Student: The target is a DUF6884 domain-containing protein from Achromobacter.

Target sequence: MPSTVELQSSIGARDRSAIFGTKRLTLVSCCGAKLGRVAPARLLYHSPMFRKSALWAERKGENWFVLSARHGLVRPDEMLEPYDQTLKAMTKAQRDVWAQGVVSQLRAWATDWNVTSLHITLLAGASYAAWIPLAYDLARVDQPLAGMSIGYRLKWLTEQLTDTVNVP

Starting minibinder: MIIEKIEEAAKEYPKEKGGMLLFLATYFKDEGYITAESILKLFDNAEKEGKSPEEYVFENIIGDEDRDEEEKKEVFKILEKILNQ

The two are predicted to dock like this:
């Protein structure tokens, strides 16, 4: 089996522009509870679950996005108007389009980062994971909350955040 | 004491209802609402702002997502009984 290092070393210097790499990021699903005004995405959603998930993502120091039922991937600092749209209210066809859109956005970000793969931590309910099968060639996805009741999800996040050393 | 009562009640119910009760216990503990009086005052404040306690719990604390309405009502009745003991 040829190693990645040997393949790269056998390519001429100019042809080495095709770089194999992995970018780490966290996706945090939106919630219904929103501010009544325009705000950055990281502040628009204010349920306890979202607030703890966003804080966890911020403390990792890696890139992270809000995973929005309306907009797909949204940068945490992107200004959004409040909206009243859920995946629950969508038909299967609409959810399929949403999932395809999420993967398209992930591919665009991978291109912008000049990487060929992503390692994603997903903090979301099961409905917000529907895009994962479509990204088989792009992303490895960890779902630390999968299989937990909402009570255990909140407890897990609370424990993660209390174990973190506060930096002055 | 009140947080422990809610946690014990959570163990007596199936995953969905027990999960909601555990969520509430965790939230109340983390936010410092550790007496029945403090939780009831939180509900009184919600009513002054136009939300019933049940609406407040499921819209502002838990989130009104893919939850069965009958289970939500049952969970709130259990919580209410605990708070008024």

Tutor: All structures and binding effects here are model predictions, not experimental findings.

Student: The first trial is F23A. Phe23, in the binder's second helix, packs against target Met49, Ile150, Gly151 and Leu154. Is the variant predicted to bind less or more avidly than the parent, meaning the best design so far?

Tutor: Far less avidly, and the model finds no reliable pose. Alanine probably leaves empty the hydrophobic patch that the ring covers.

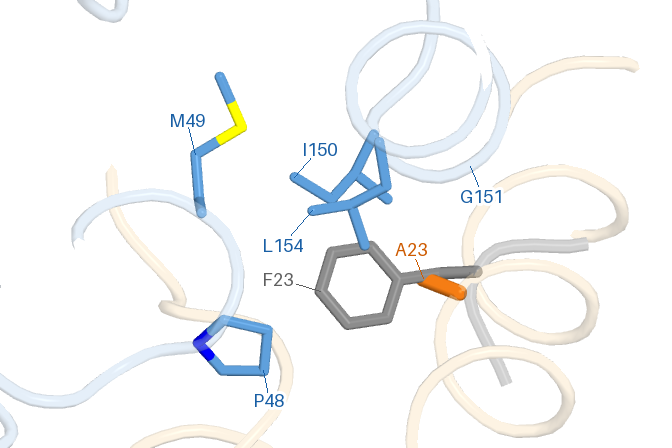
F23A with target Pro48, Met49, Ile150, Gly151 and Leu154, showing the old side chain in gray, the new one in orange and target residues in blue. In every panel, a dashed line is a polar contact in that particular model; a bond that most other predictions lack is treated as absent in the text.

Student: Next are L22R, Y27F and R67N together. Binder Leu22 rests on target Gly151 and Tyr152, Tyr27 on Pro48, and the loop residue Arg67 on Ile150. Does the variant lose predicted affinity?

Tutor: Yes, a great deal, and its placement becomes uncertain. Putting a charge where leucine packs could be costly, but the trial cannot separate the mutations.

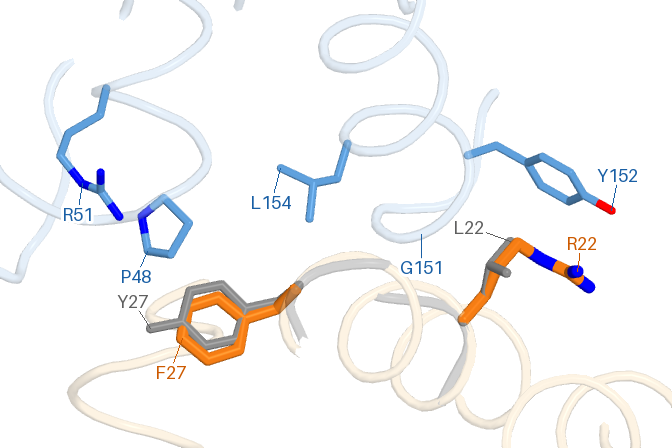
Y27F and L22R laid onto the parent's pose, with target Pro48, Arg51, Gly151, Tyr152 and Leu154.

Student: Binder Asp30, in the second helix, forms a salt bridge with target Lys52. Claim: D30L is a better predicted binder than the parent. Agree or disagree?

Tutor: Disagree; it is predicted to bind far worse. Leu30 reaches target Thr158, but the salt bridge is gone, and binder Asp66 leaves target Lys88. The new packing apparently cannot replace the charge pair.

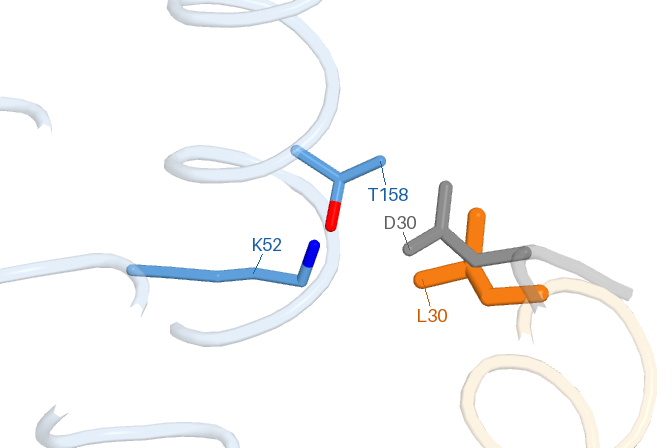
D30L with target Lys52 and Thr158.

Student: Binder Glu59, in the fourth helix, only grazes target Ala33. Is E59R expected to bind less or more avidly?

Tutor: About equally avidly, so the parent stays. Arg59 also just grazes Ala33, and is probably too peripheral for the charge reversal to matter.

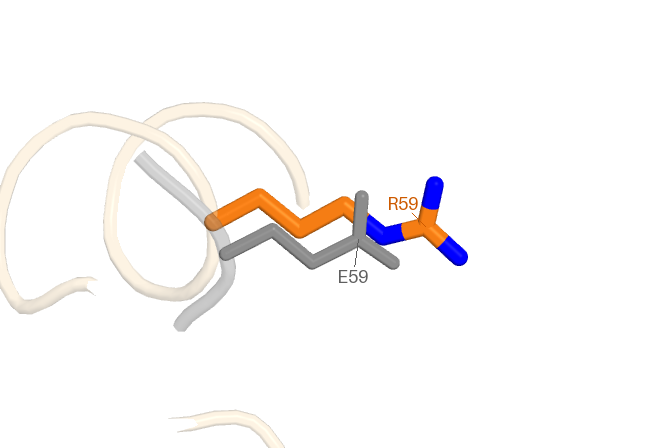
E59R, with no target residue close enough to be drawn.

Student: L22M alters the binder leucine lying on target Gly151 and Tyr152. Is modelled affinity lost?

Tutor: Yes, by a large margin. Met22 touches the same residues, but binder Lys15 loses its hydrogen bond to the backbone of target Gly147. Leucine's branched shape may seat the helix better than flexible methionine, so hydrophobicity alone seems insufficient.

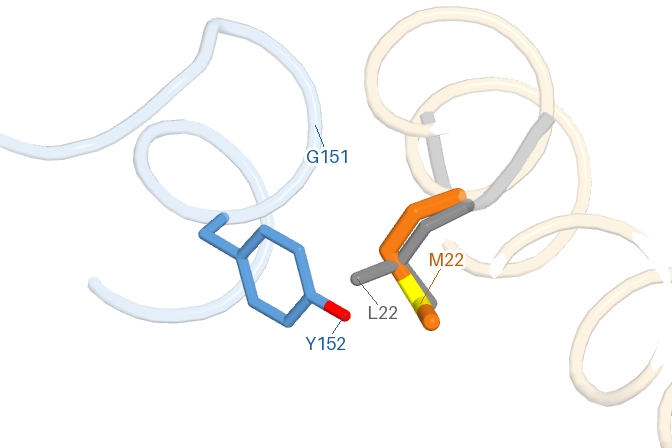
L22M with target Gly151 and Tyr152.

Student: Now F23E, D30H and D66N. Binder Phe23 covers the hydrophobic patch, Asp30 pairs with target Lys52, and Asp66, in a loop, leans on target Lys88. Claim: predicted binding improves. Agree or disagree?

Tutor: Disagree; the prediction is much worse, with no dependable pose. A carboxylate on a nonpolar patch and the removal of acids beside lysines could both contribute.

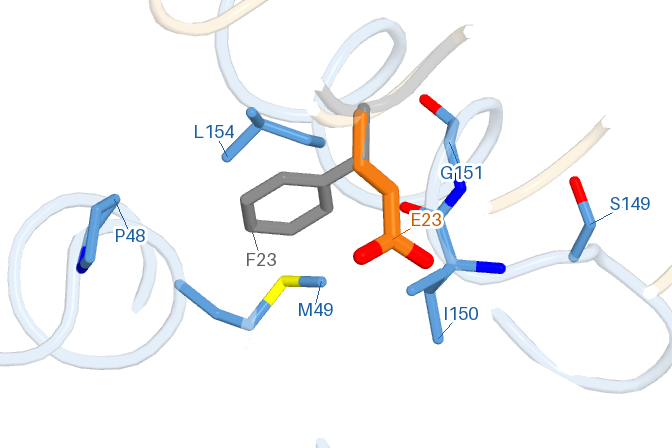
F23E laid onto the parent's pose, with target Pro48, Met49, Ser149, Ile150, Gly151 and Leu154.

Student: L22V, F23R and D30Y replace the binder's contacts with target Tyr152, the hydrophobic patch and Lys52, respectively. Less or more avid in the model?

Tutor: Much less avid, and again the binder cannot be placed with confidence. Each position has already proved sensitive alone, so I cannot single out one mutation.

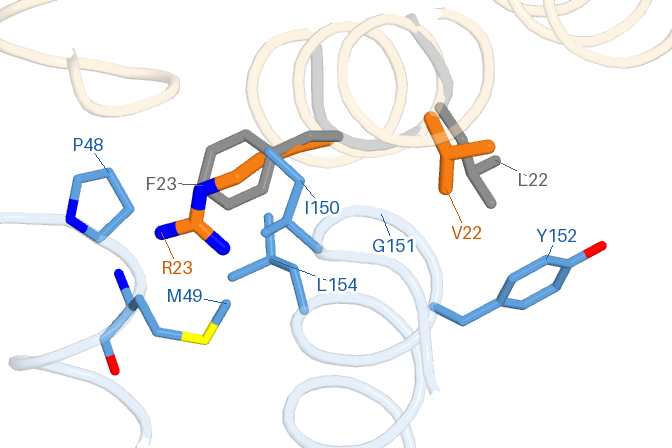
F23R and L22V laid onto the parent's pose, with target Pro48, Met49, Ile150, Gly151, Tyr152 and Leu154.

Student: Binder Thr26, in the second helix, packs against target Leu154 and Lys155. Does T26I lose predicted affinity?

Tutor: No, it gains predicted affinity and becomes the parent. Ile26 has the same partners. It keeps threonine's branching but trades the hydroxyl for more hydrocarbon, which likely suits Leu154 and the nonpolar stem of Lys155.

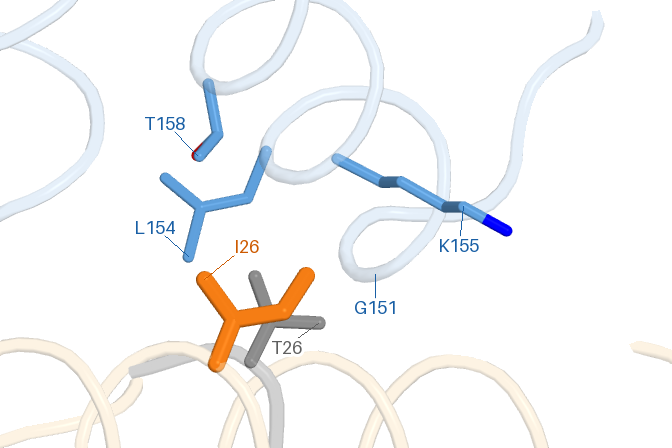
T26I with target Gly151, Leu154, Lys155 and Thr158.

Student: Next come K15D, M20E and F23I. In this parent, binder Lys15 only brushes target Ser149, and Met20 brushes Ile150. Phe23 covers target Pro48, Met49, Ile150, Gly151 and Leu154. Claim: the variant binds better in the model. Agree or disagree?

Tutor: Disagree; it is predicted to bind far worse. Asp15 has no stable contact, Glu20 still brushes Ile150, and Ile23 misses Pro48 and Met49. Isoleucine may be too short to span the patch, though the new acids could also matter.

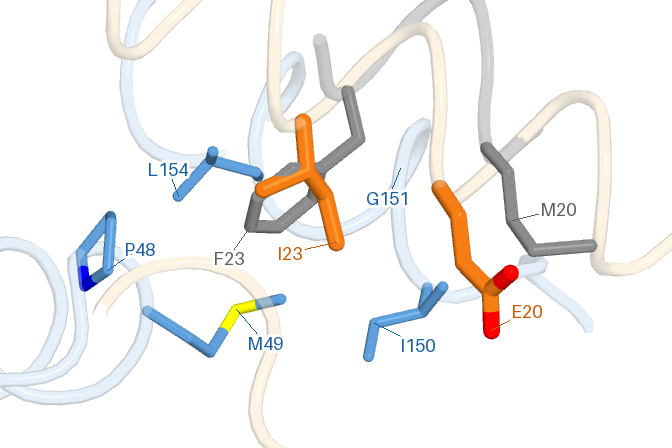
F23I and M20E with target Pro48, Met49, Ile150, Gly151 and Leu154.

Student: Consider K15H, L22V and I26T. Binder Lys15 skims target Ser149, Leu22 sits on Gly151 and Tyr152, and Ile26 on Leu154 and Lys155. Is the variant expected to bind less or more avidly?

Tutor: Far less avidly. All the partners stay the same, so the contacts alone do not explain it. Threonine undoes the earlier gain, and the shorter valine may pack less snugly, but their shares are unknown.

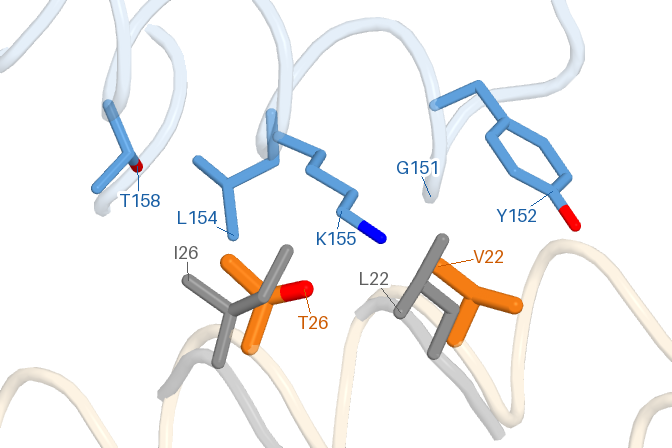
I26T and L22V with target Gly151, Tyr152, Leu154, Lys155 and Thr158.

Student: Binder Glu16, in the second helix, has no lasting contact with the target. Does E16N lose predicted affinity?

Tutor: Yes, heavily, and no trustworthy pose emerges. The contacts offer no explanation. Asparagine favors helices less than glutamate does, but that cause is only a guess.

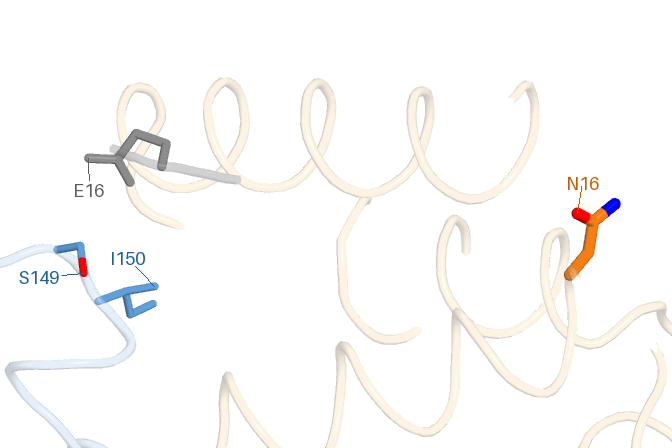
E16N laid onto the parent's pose, with target Ser149 and Ile150.

Student: Now G19S, F23Y and D64L. Binder Gly19 makes a backbone-to-backbone hydrogen bond with target Gly151, Phe23 fills the patch, and Asp64, in a loop, has no regular partner. Claim: predicted binding is better. Agree or disagree?

Tutor: Disagree; it is predicted to bind worse, and the pose shifts. Ser19 hydrogen-bonds to target Ser149 and the backbone of Ile150 and Gly151. Tyr23 misses Met49, while Leu64 reaches Ile150. Binder Leu22 also gains target Lys155, and binder Glu31 pairs with target Arg51. Added contacts need not mean a better fit: extra bulk at 19 or 23 may displace the helix.

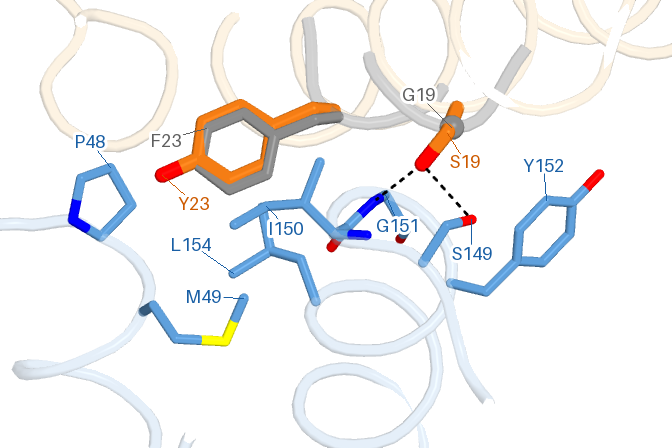
F23Y and G19S with target Pro48, Met49, Ser149, Ile150, Gly151, Tyr152 and Leu154.

Student: What about M20L, F23E and I26E? Binder Met20 grazes target Ile150, Phe23 occupies the patch, and Ile26 lies against Leu154 and Lys155. Less or more avid in the prediction?

Tutor: Far less avid, without a convincing pose. Burying glutamates against nonpolar surface is the likely cost, even with target Lys155 nearby, though no mutation is isolated.

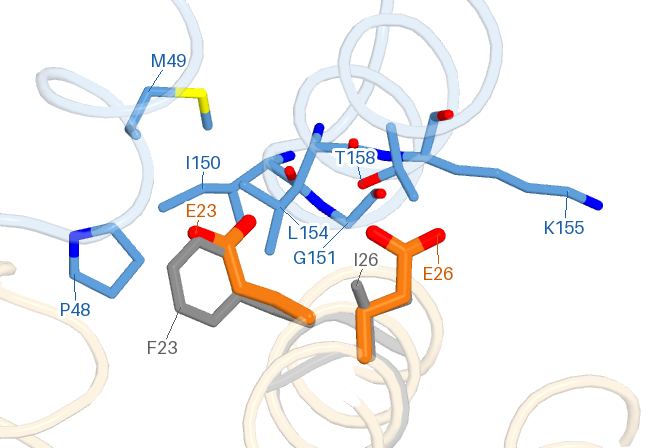
F23E and I26E laid onto the parent's pose, with target Pro48, Met49, Ile150, Gly151, Leu154, Lys155 and Thr158.

Student: Next are L42A, I61L and I62M. Binder Leu42, in the third helix, makes no steady target contact. In the fourth helix, Ile61 just reaches target Pro48, and Ile62 just reaches Ile150. Is modelled affinity lost?

Tutor: No, predicted affinity rises, and all three mutations pass into the new parent. Leu61 now packs against Pro48 and Met62 against Ile150, while Ala42 still has no partner. Binder Glu65 also gains a salt bridge with target Arg153. The reshaped side chains plausibly extend the packing around Phe23, but this trial cannot divide the credit.

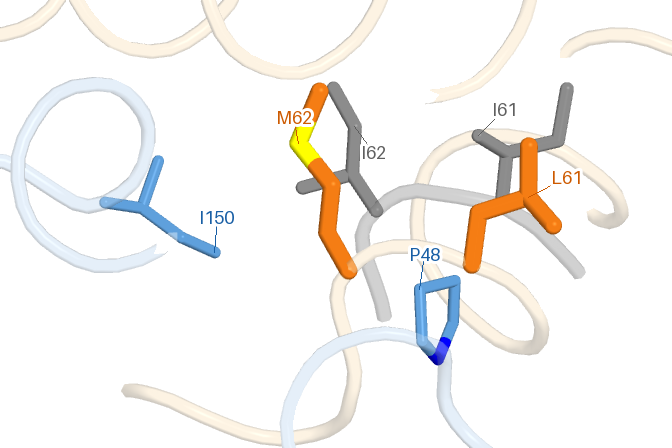
I61L and I62M with target Pro48 and Ile150.

Student: Now M20W, N60I and D64H. Binder Met20 skims target Ile150, and Asp64 now rests on Thr86. Binder Asn60, in the fourth helix, lightly touches target Ala33, Ser47 and Pro48. Claim: the model favors this variant. Agree or disagree?

Tutor: Disagree; predicted binding is much worse, and the pose moves. Trp20 and His64 both pack on Ile150, Ile60 loses touch, and binder Leu22 gains target Lys155. Binder Met62 loses Ile150, and the Glu65 salt bridge to target Arg153 breaks. The new rings may crowd out a better arrangement.

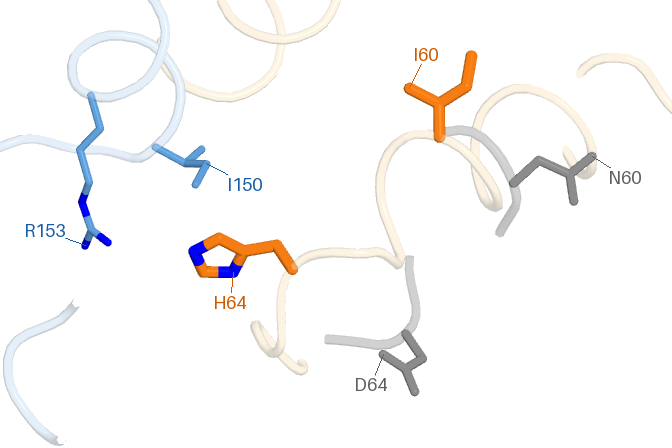
D64H and N60I with target Ile150 and Arg153, with the parent laid onto the new pose.

Student: L61I changes the binder leucine that packs on target Pro48. Is it expected to bind less or more avidly?

Tutor: Less avidly, so leucine stays. Ile61 only brushes target Ser47 and Pro48. Leucine branches farther from the backbone, which probably helps it reach the proline. This reversal supports a role for I61L in the earlier gain, while L42A and I62M remain unseparated.

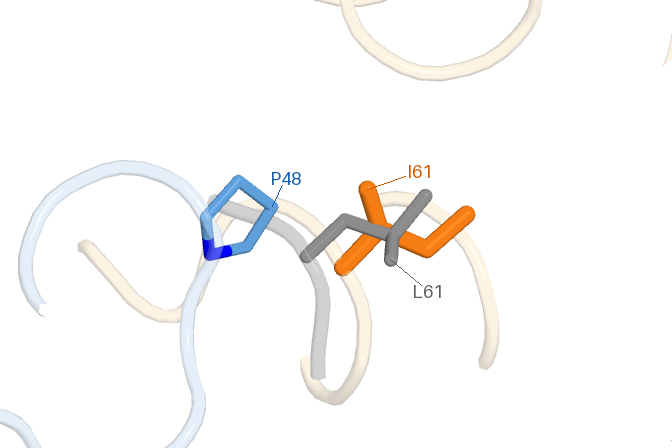
L61I with target Pro48.

Student: Which design is best overall?

Tutor: The one carrying T26I, L42A, I61L and I62M. It is predicted to bind better than the start, and its modelled interface is confident.

Final sequence: MIIEKIEEAAKEYPKEKGGMLLFLAIYFKDEGYITAESILKAFDNAEKEGKSPEEYVFENLMGDEDRDEEEKKEVFKILEKILNQ

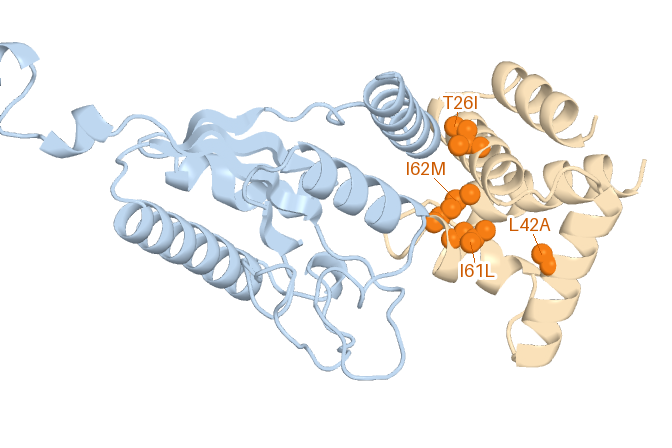
The whole final complex, with the target in pale blue, the binder in pale orange and side chains that differ from the start as orange spheres.

Student: So what does this target want from a binder?

Tutor: The predictions favor a closely fitted hydrophobic center on the binder's second helix. Phe23 spans target Pro48, Met49, Ile150 and Leu154, Leu22 lies on Gly151 and Tyr152, and Ile26 suits Leu154 and Lys155 better than threonine. Gly19 allows a close backbone hydrogen bond to target Gly151. From the fourth helix, leucine at 61 is preferred against target Pro48, which binder Tyr27 also touches, and Met62 meets Ile150.

Around that center, the predictions favor an acid at binder position 30, facing target Lys52. The final model also pairs binder Glu65 with target Arg153, and Lys15 with the backbone of Gly147, though neither is tested alone. Binder Arg67 sits near the like-charged target Arg153, a possible weak spot.

The predictions argue against shrinking Phe23, swapping Leu22 for methionine, removing the acid at 30, or putting asparagine at 16. On the weaker evidence of combined mutations, they also discourage charges at 22, 23 or 26, and extra bulk that shifts the pose around target Ile150 and Gly151.